Scientist: The target is an Lcl C-terminal domain-containing protein from Betaproteobacteria: MTTAHIPTVIGTPFAGGFYAGTVRIEGALHALIVAPKAEGQHEAARWNGSTDEVTGALSYNDGLANTKAMAADGSKLAQWALELNIGGFSDWYLPSLDELEILYRNLKPTEEKNYCWARSGINLHADEPTAPYTPDFPMQTTAKAFRSGGAEAFDPAWHWSSTQHAAHGSCAWMQDFSNGSQHDGRKGSEYRARAVRRIAIQ

The starting nanobody, numbered sequentially, is: QVQLVQSGGGLVQAGGSLRLSCAASVRLDDDYVLGWYRQAPGKQRELVADIGGFGSTNYADSGKGRFTISRDNAKNTVYLQMNRLKPEDTAVYYCHARDRREDDKQAWGQGTQVTVSS

The predicted pose of the binder on its target:
């Protein structure tokens, strides 16, 4: 049995989307795959139809578990993600906050300076040790399709994560793809989302 | 169009305190992120602190532990309490408001000089 080869270059077409880096989930590394923009970006949408707390959507690194919990609560955005069929795959989901950070760090669309806060860019679920952002790091992605103006580029705007805010249950976490800021947003407000999937690395 | 009017700057001795205020011309809802930036001569404008509609805060390392950002949504005002000021805090401080919705609208205050003497 041949083991699938995981790409090493960010933005490589792979497994129904594009290779976006790695994330650690329950001790195991996973390849993170971002969906093509045309099929896997949702226009601005509510995180959920209700602002009530959603049981089970608090993981910082397991966006699949969060997305399933959101969908079970009736989130139309999460149901959309779980119903996707792209590239013959049906295991798409909304990225958790730390998965979303990996997307920003590797696929930053613009040359704008990064927002530098005390813990900006510290990601406990990344494969390698991380450091806080500097104004110049992360740099704009070298993946051409993901640079601003490219067909796959993230809009330089706020994107939903599937991570509910633990202290403010009417809110969920977001990341701004213009400068890497992270803040909570009101669940009833409308923001973009982009689906991902993952592949366990043996 | 949001206009931001700042007050509270000035000259202070090292170790002193200042409170900066910034009032918005219109109601700022919970989807605005409000913040303070600063720019020293010859340097790029840098974040000092920001605050979301429900009170989540971020601080730059340079002021962490000494500066406190707060907002009063009823008064459409954001504050920066600056304690234990150092000469390196000398800069023009700018209030900033950013609408996080699809438009990504933002506005800047006029700037307030803060000068910390030794």
């Amino acid at each position: 049995m041949t083991t699938a080869h995981i790409p090493t270059v960010i933005g490589t077409p792979f497994a129904g989307g594009f290779y976006a880096g790695t994330v650690r989930i329950e001790g195991a590394l996973h390849a993170l795959i971002v969906a093509p923009k045309a099929e896997g970006q949702h226009e601005a949408a509510r995180w959920n139809g209700s602002t009530d707390e959603v049981t089970g959507a608090l993981s910082y690194n397991d966006g699949l578990a969060n997305t399933k919990a959101m969908a079970a609560d009736g989130s139309k955005l999460a149901q959309w993600a779980l119903e996707l069929n792209i590239g013959g795959f049906s295991d798409w989901y909304l990225p958790s906050l730390d998965e979303l950070e990996i997307l920003y760090r590797n696929l930053k669309p613009t040359e704008e300076k990064n927002y530098c806060w005390a813990r900006s860019g510290i990601n406990l679920h990344a494969d390698e040790p991380t450091a806080p952002y500097t104004p110049d790091f992360p740099m704009q992605t070298t993946a051409k399709a993901f640079r601003s103006g490219g067909a796959e580029a993230f809009d330089p705007a706020w994107h939903w994560s599937s991570t509910q805010h633990a202290a403010h249950g009417s809110c969920a976490w977001m990341q701004d793809f213009s400068n890497g800021s992270q803040h909570d947003g009101r669940k009833g407000s409308e923001y973009r989302a982009r689906a991902v999937r993952r592949i366990a690395i043996q | 169009q949001v206009q931001l009017v700042q007050s509270g700057g000035g000259l202070v001795q090292a170790g002193g305190s200042l409170r900066l205020s910034c009032a918005a011309s219109v109601r700022l809802d919970d989807d605005y992120v409000l913040g303070w930036y600063r720019q020293a001569p010859g340097k790029q404008r840098e974040l000092v602190a920001d605050i979301g509609g429900f009170g989540s805060t971020n601080y730059a390392d340079s002021g962490k532990g000494r500066f406190t950002i707060s907002r009063d949504n009823a008064k459409n005002t954001v504050y920066l309490q600056m304690n234990r000021l150092k000469p390196e805090d000398t800069a023009v401080y700018y209030c900033h408001a950013r609408d996080r919705r699809e438009d990504d609208k933002q506005a800047w205050g006029q700037g307030t000089q803060v000068t910390v003497s030794s």

Colleague: Every structure and outcome here is a computed prediction, not a laboratory measurement.

Scientist: The binder's D50, in CDR2, packs against and hydrogen-bonds to the target's Y115 and H183. Does binding get worse or better with D50S?

Colleague: Worse, the model predicts, with no reliable placement on the target. Serine is uncharged and probably too short to bridge both rings.

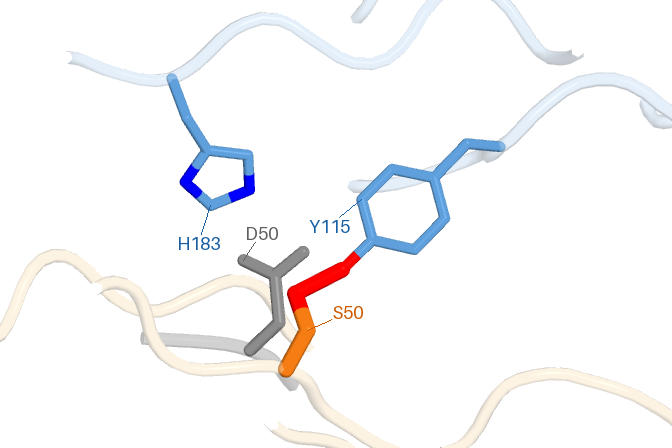
D50S beside target Y115 and H183, with the old side chain gray, the new one orange and target residues blue. These views use one predicted model apiece and draw its polar contacts as dashes; some don't hold up in repeat predictions, and the text doesn't count them.

Scientist: Binder D31 hydrogen-bonds to target S189 and Y191, F54 rests on C171 and R186, and R100 lies against W158 and Y191 while bonding to D184's backbone. Is D31N/F54L/R100E a weaker or stronger partner?

Colleague: Weaker, by prediction, and its position is uncertain. Reversing the charge near target D184 may hurt, but no replacement is isolated.

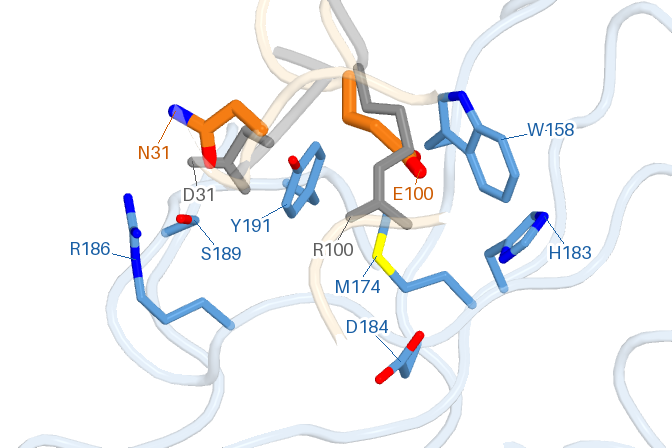
R100E and D31N overlaid on the earlier pose, near target W158, D184, S189 and Y191.

Scientist: Binder D30 forms a salt bridge with target R186, while N58 packs against Y115 and W117 and bonds to H183 and Q182's backbone. D30N/D50I/N58L: good idea or bad?

Colleague: Bad; predicted binding drops, with no dependable pose. Losing a charge pair and two hydrogen-bonding side chains together may be too much.

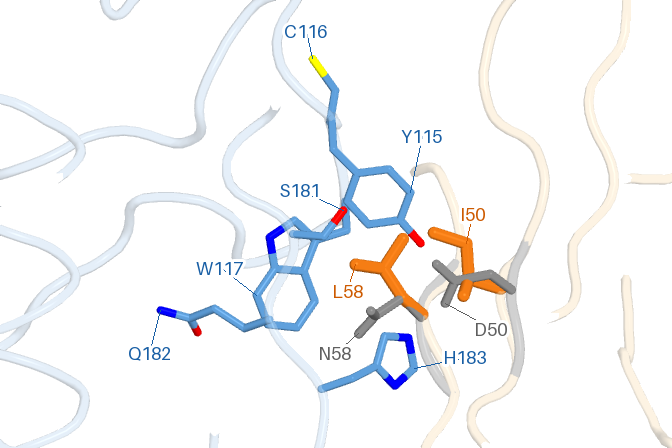
N58L and D50I overlaid on the earlier pose, near target Y115, W117, Q182 and H183.

Scientist: Is D50N likely to harm binding, given that aspartate's bonds to target Y115 and H183?

Colleague: Yes, likely harmful, and the model cannot settle on a pose. Asparagine is nearly the same size, so the charge or the two accepting oxygens seem to matter.

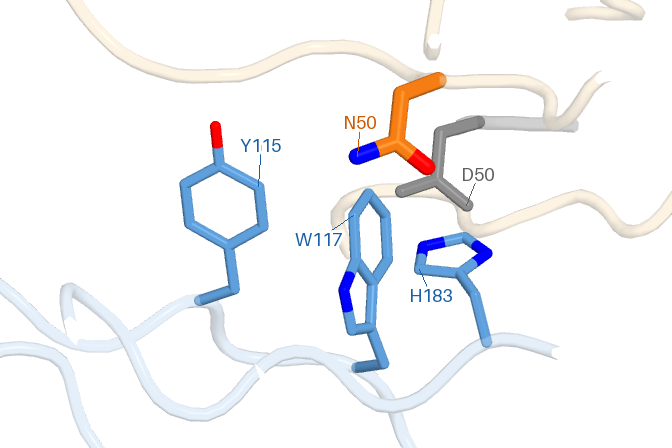
D50N beside target Y115, W117 and H183.

Scientist: In CDR3, binder R100 meets target W158, Y191 and D184's backbone. Would you expect R100M to help engagement?

Colleague: Yes, it should help greatly, and it becomes the running best. Methionine keeps both aromatic contacts and adds target M174, so a flexible nonpolar chain probably suits this patch. Binder V33, Y37 and F54 gain packing, although D50 loses target Y115 and Y59 loses its backbone bond to target A118.

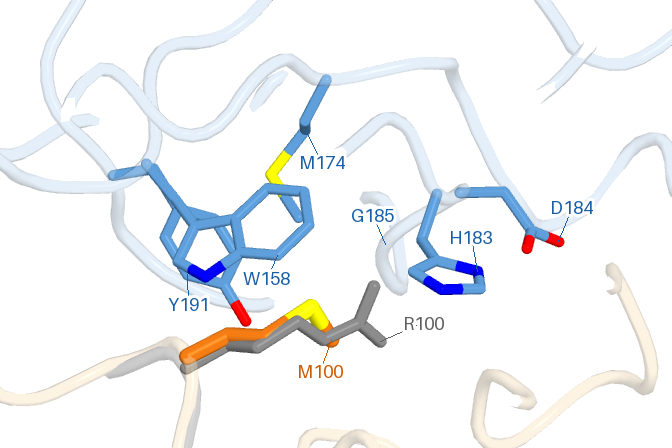
R100M among target W158, M174 and Y191.

Scientist: Binder D50 now bonds to and packs against just H183 of the target. Is D50E favourable?

Colleague: No, it is predicted to be strongly unfavourable, with no trustworthy pose. The charge survives, so the extra carbon probably misplaces the carboxylate.

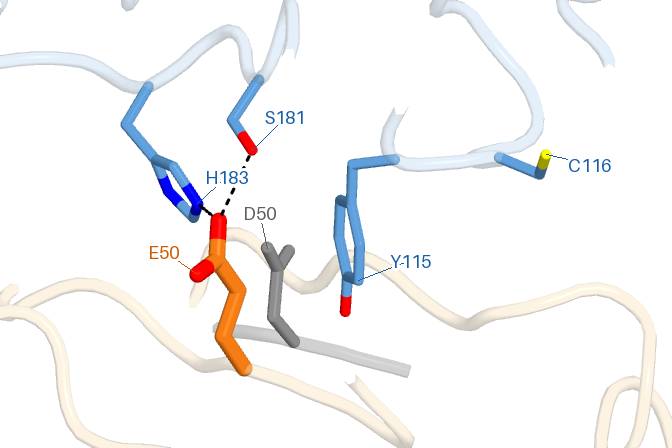
D50E beside target Y115 and H183.

Scientist: Binder S56, in CDR2, touches target W173 and hydrogen-bonds to H183 and D184. Worse or better with S56R?

Colleague: Much worse, most likely; the model finds no convincing placement. Arginine could in principle pair with D184, but is probably too bulky here.

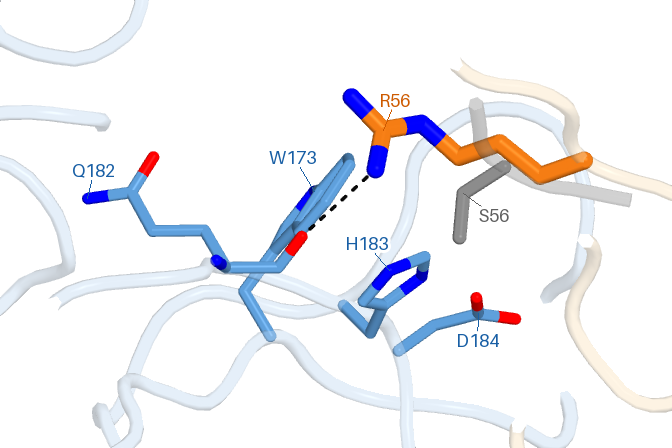
S56R beside target W173, H183 and D184.

Scientist: Binder I51 grazes target H183, F54 packs against H168, C171, D184 and R186, and M100 against W158, M174 and Y191. Is I51Y/F54Y/M100K weaker or stronger?

Colleague: Apparently neither, by prediction, so the running best stands. Y51 still only brushes H183, while Y54 keeps C171 and R186 and bonds to H168 through its backbone. K100 keeps the aromatics and trades M174 for a bond to D184's backbone. Gains and losses may cancel.

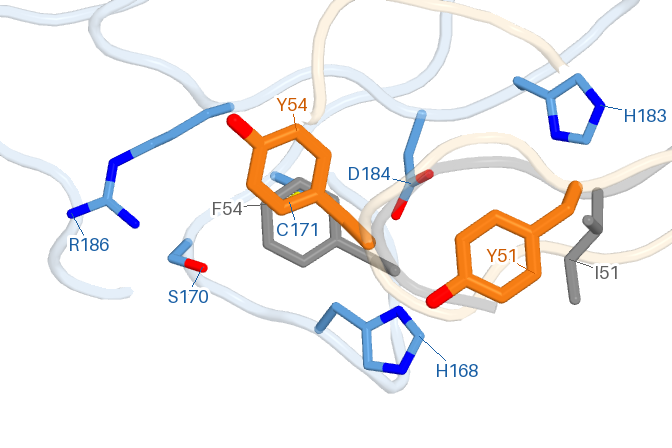
F54Y and I51Y near target H168, C171, H183 and R186.

Scientist: Binder V33 rests on target W158 and H183, G52's backbone bonds to H183, and R98 forms a salt bridge with D176. V33N/G52T/R98V: good idea or bad?

Colleague: Bad; computed binding falls sharply and the pose becomes uncertain. Lost packing, crowding at position 52 or the missing salt bridge could each contribute.

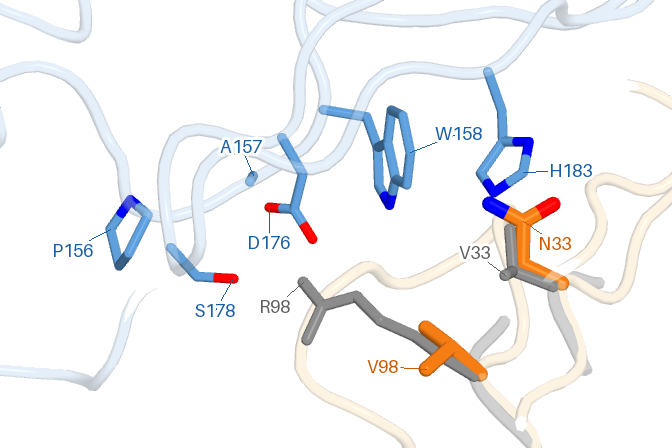
R98V and V33N overlaid on the earlier pose, near target W158, D176 and H183.

Scientist: Binder S56 contacts target W173, H183 and D184, D103 forms a salt bridge with R192, and K105 has no lasting contact. Is S56V/D103T/K105R likely to be harmful?

Colleague: No, likely beneficial, and all three carry forward. V56 packs against target H165, W173 and D184, T103 bonds to P156's backbone and touches A157, and R105 stays free. Binder D50 and Y59 regain their lost contacts. The new packing may outweigh the surrendered polar bonds, though the credit cannot be divided.

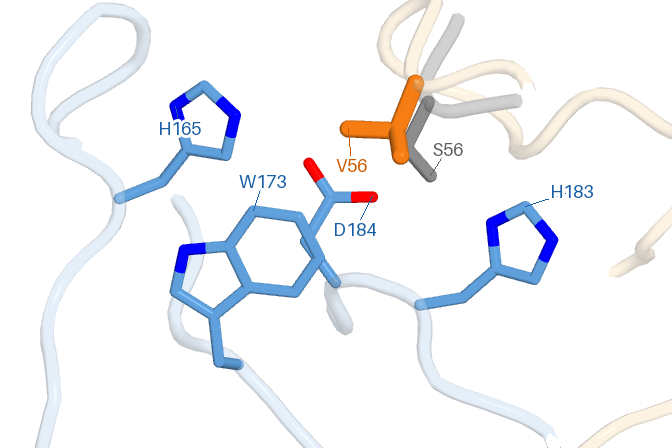
S56V among target H165, W173, H183 and D184.

Scientist: Starting from those contacts of binder V56 and T103, with R105 unengaged, would you expect V56S/T103G/R105K to help?

Colleague: No, it should hinder engagement severely. S56 offers only a bond to target D184, and neither G103 nor K105 holds a contact. Giving up two footholds may explain it.

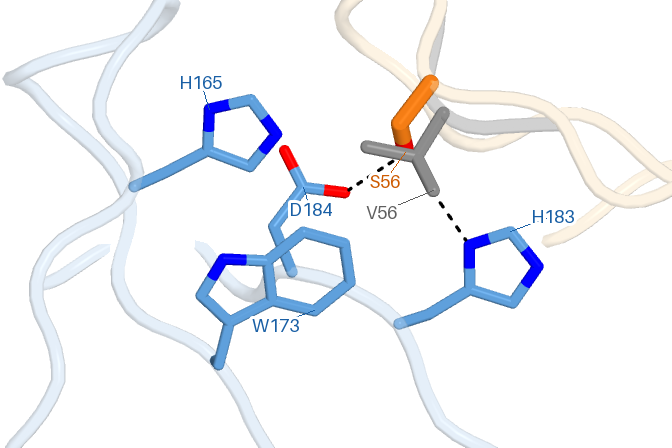
V56S near target H165, W173, H183 and D184.

Scientist: Binder Y59 forms a backbone-to-backbone hydrogen bond with target A118. Is Y59R favourable?

Colleague: Neutral, as modelled, so it is not kept. Arginine makes the same bond, which presumably depends little on the side chain.

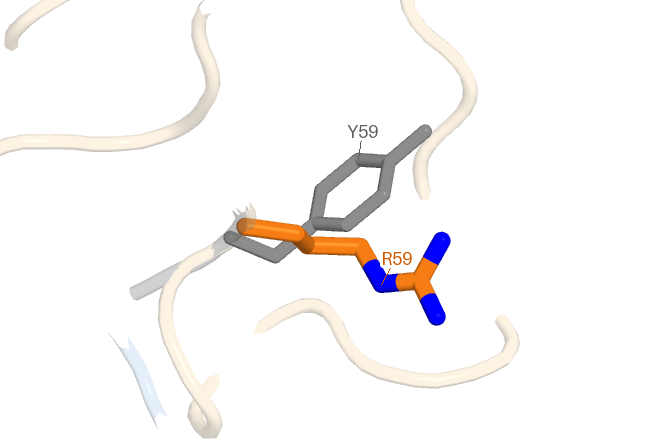
Y59R, with no target residue close enough to be drawn.

Scientist: Binder V56 packs against target H165, W173 and D184. Worse or better with V56S alone?

Colleague: Worse, most likely. Serine bonds to H183 and D184 but gives up that packing, and binder D50 loses target Y115. This isolates position 56, where a small branched side chain seems worth more than serine's hydrogen bonds.

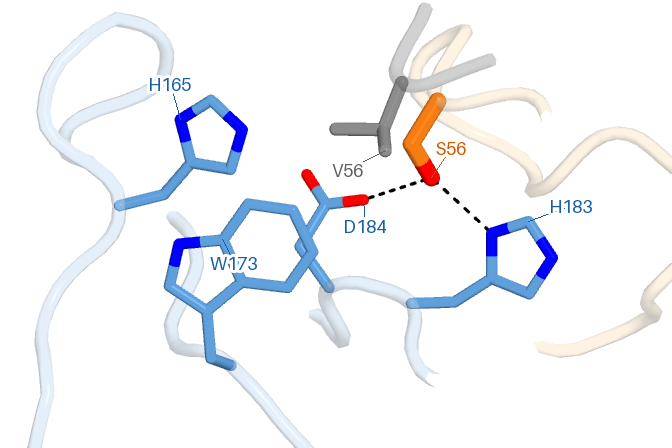
V56S alone, beside target H165, W173, H183 and D184.

Scientist: Binder V56 has that same packing, E102 has no lasting contact, and T103 meets target P156 and A157. Is V56T/E102D/T103I weaker or stronger?

Colleague: Far stronger in the prediction, making it the running best. T56 bonds to target H165 and D184 while packing against W173 and H183. D102 stays free, and I103 only skims P156, W158, D176 and S178. Threonine plausibly combines valine's shape with serine's hydroxyl, but its share is not isolated.

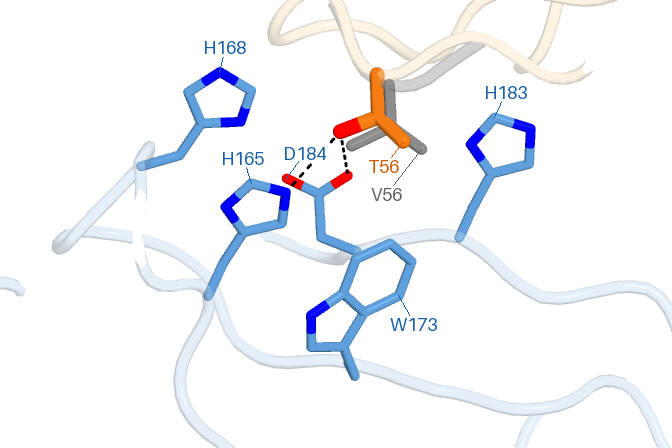
V56T among target H165, W173, H183 and D184.

Scientist: Binder D31 bonds to target S189 and Y191, F54 contacts H168, C171 and R186, and Y59 bonds to A118. D31E/F54E/Y59F: good idea or bad?

Colleague: Bad; predicted affinity falls steeply, without a reliable pose. Losing the ring at 54 or lengthening the acid at 31 seems likelier to matter than the change at 59.

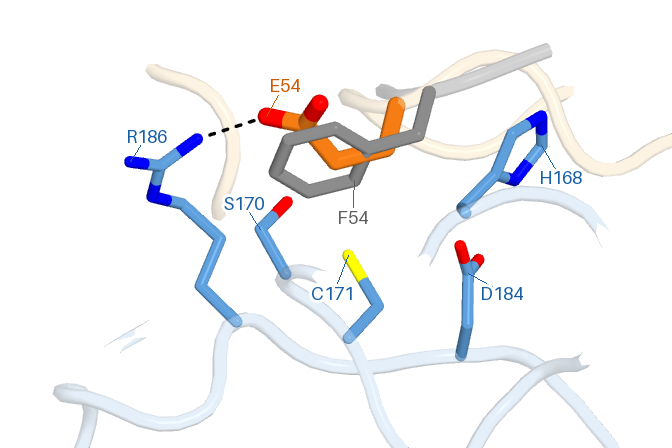
F54E near target H168, C171 and R186.

Scientist: Binder V33, in CDR1, packs against target H183. Is V33A likely to be harmful?

Colleague: Yes, likely harmful. Alanine scarcely reaches H183, and binder T56 stops packing against it too. Valine's bulk probably keeps that histidine snugly enclosed.

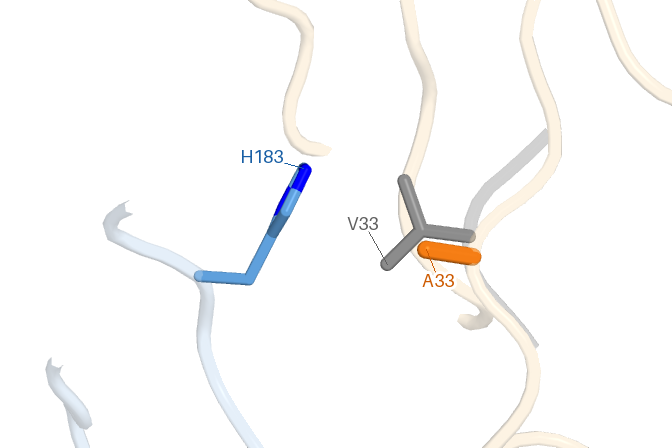
V33A beside target H183.

Scientist: Binder F54 rests on target H168, C171 and R186, Y59 bonds to A118, and M100 sits against W158, M174 and Y191. Would you expect F54Y/Y59L/M100L to help?

Colleague: No, it should hinder engagement badly. Y54 loses R186, but L59 and L100 keep the same partners. The contacts do not explain so large a drop.

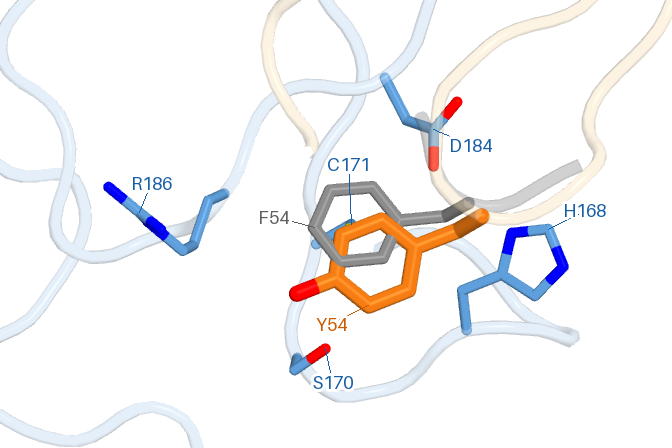
F54Y near target H168, C171 and R186.

Scientist: Binder D50 holds target Y115 and H183, and F54 and M100 pack as before. Is D50V/F54Q/M100I favourable?

Colleague: No, strongly unfavourable by prediction, with no credible placement. Losing the aspartate fits the earlier results at 50, though the other replacements may contribute.

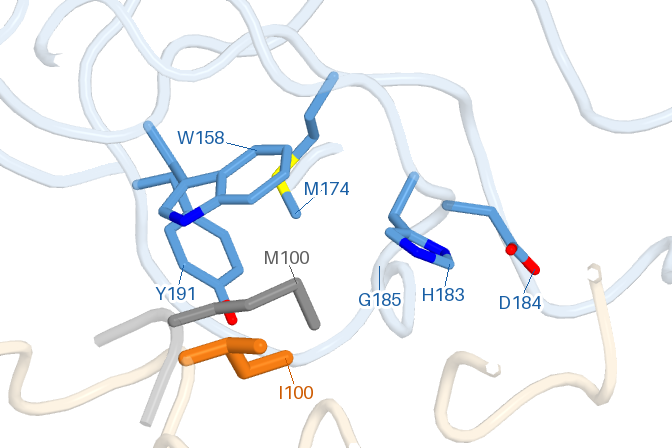
M100I overlaid on the earlier pose, near target W158, M174 and Y191.

Scientist: Which design is best overall?

Colleague: The one carrying S56T/R100M/E102D/D103I/K105R, predicted to bind far better than the start, with a confidently modelled interface: QVQLVQSGGGLVQAGGSLRLSCAASVRLDDDYVLGWYRQAPGKQRELVADIGGFGTTNYADSGKGRFTISRDNAKNTVYLQMNRLKPEDTAVYYCHARDMRDIDRQAWGQGTQVTVSS

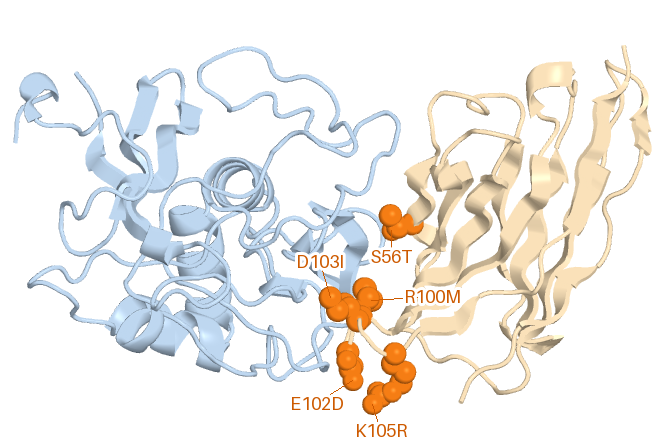
The final complex, with the target pale blue, the binder pale orange and side chains that differ from the start as orange spheres.

Scientist: What does this target want from a binder?

Colleague: The predictions favor enclosing the target's H183 with binder residues 33, 50, 56 and 58. They favor valine's bulk at 33, aspartate specifically at 50, and a small branched residue at 56, with threonine in the best design. At 100 they favor methionine against the target's W158, M174 and Y191, although lysine is tolerated in one combination.

The best design also keeps D31 bonded to target S189 and Y191, F54's ring against C171 and R186, N58 against W117, and R98 paired with D176, though none is varied alone. Position 59 works through its backbone, and the separate value of 102, 103 and 105 is unresolved.

The predictions argue against shortening, lengthening or neutralizing the binder's D50, shrinking V33, and putting either serine or bulky arginine at 56.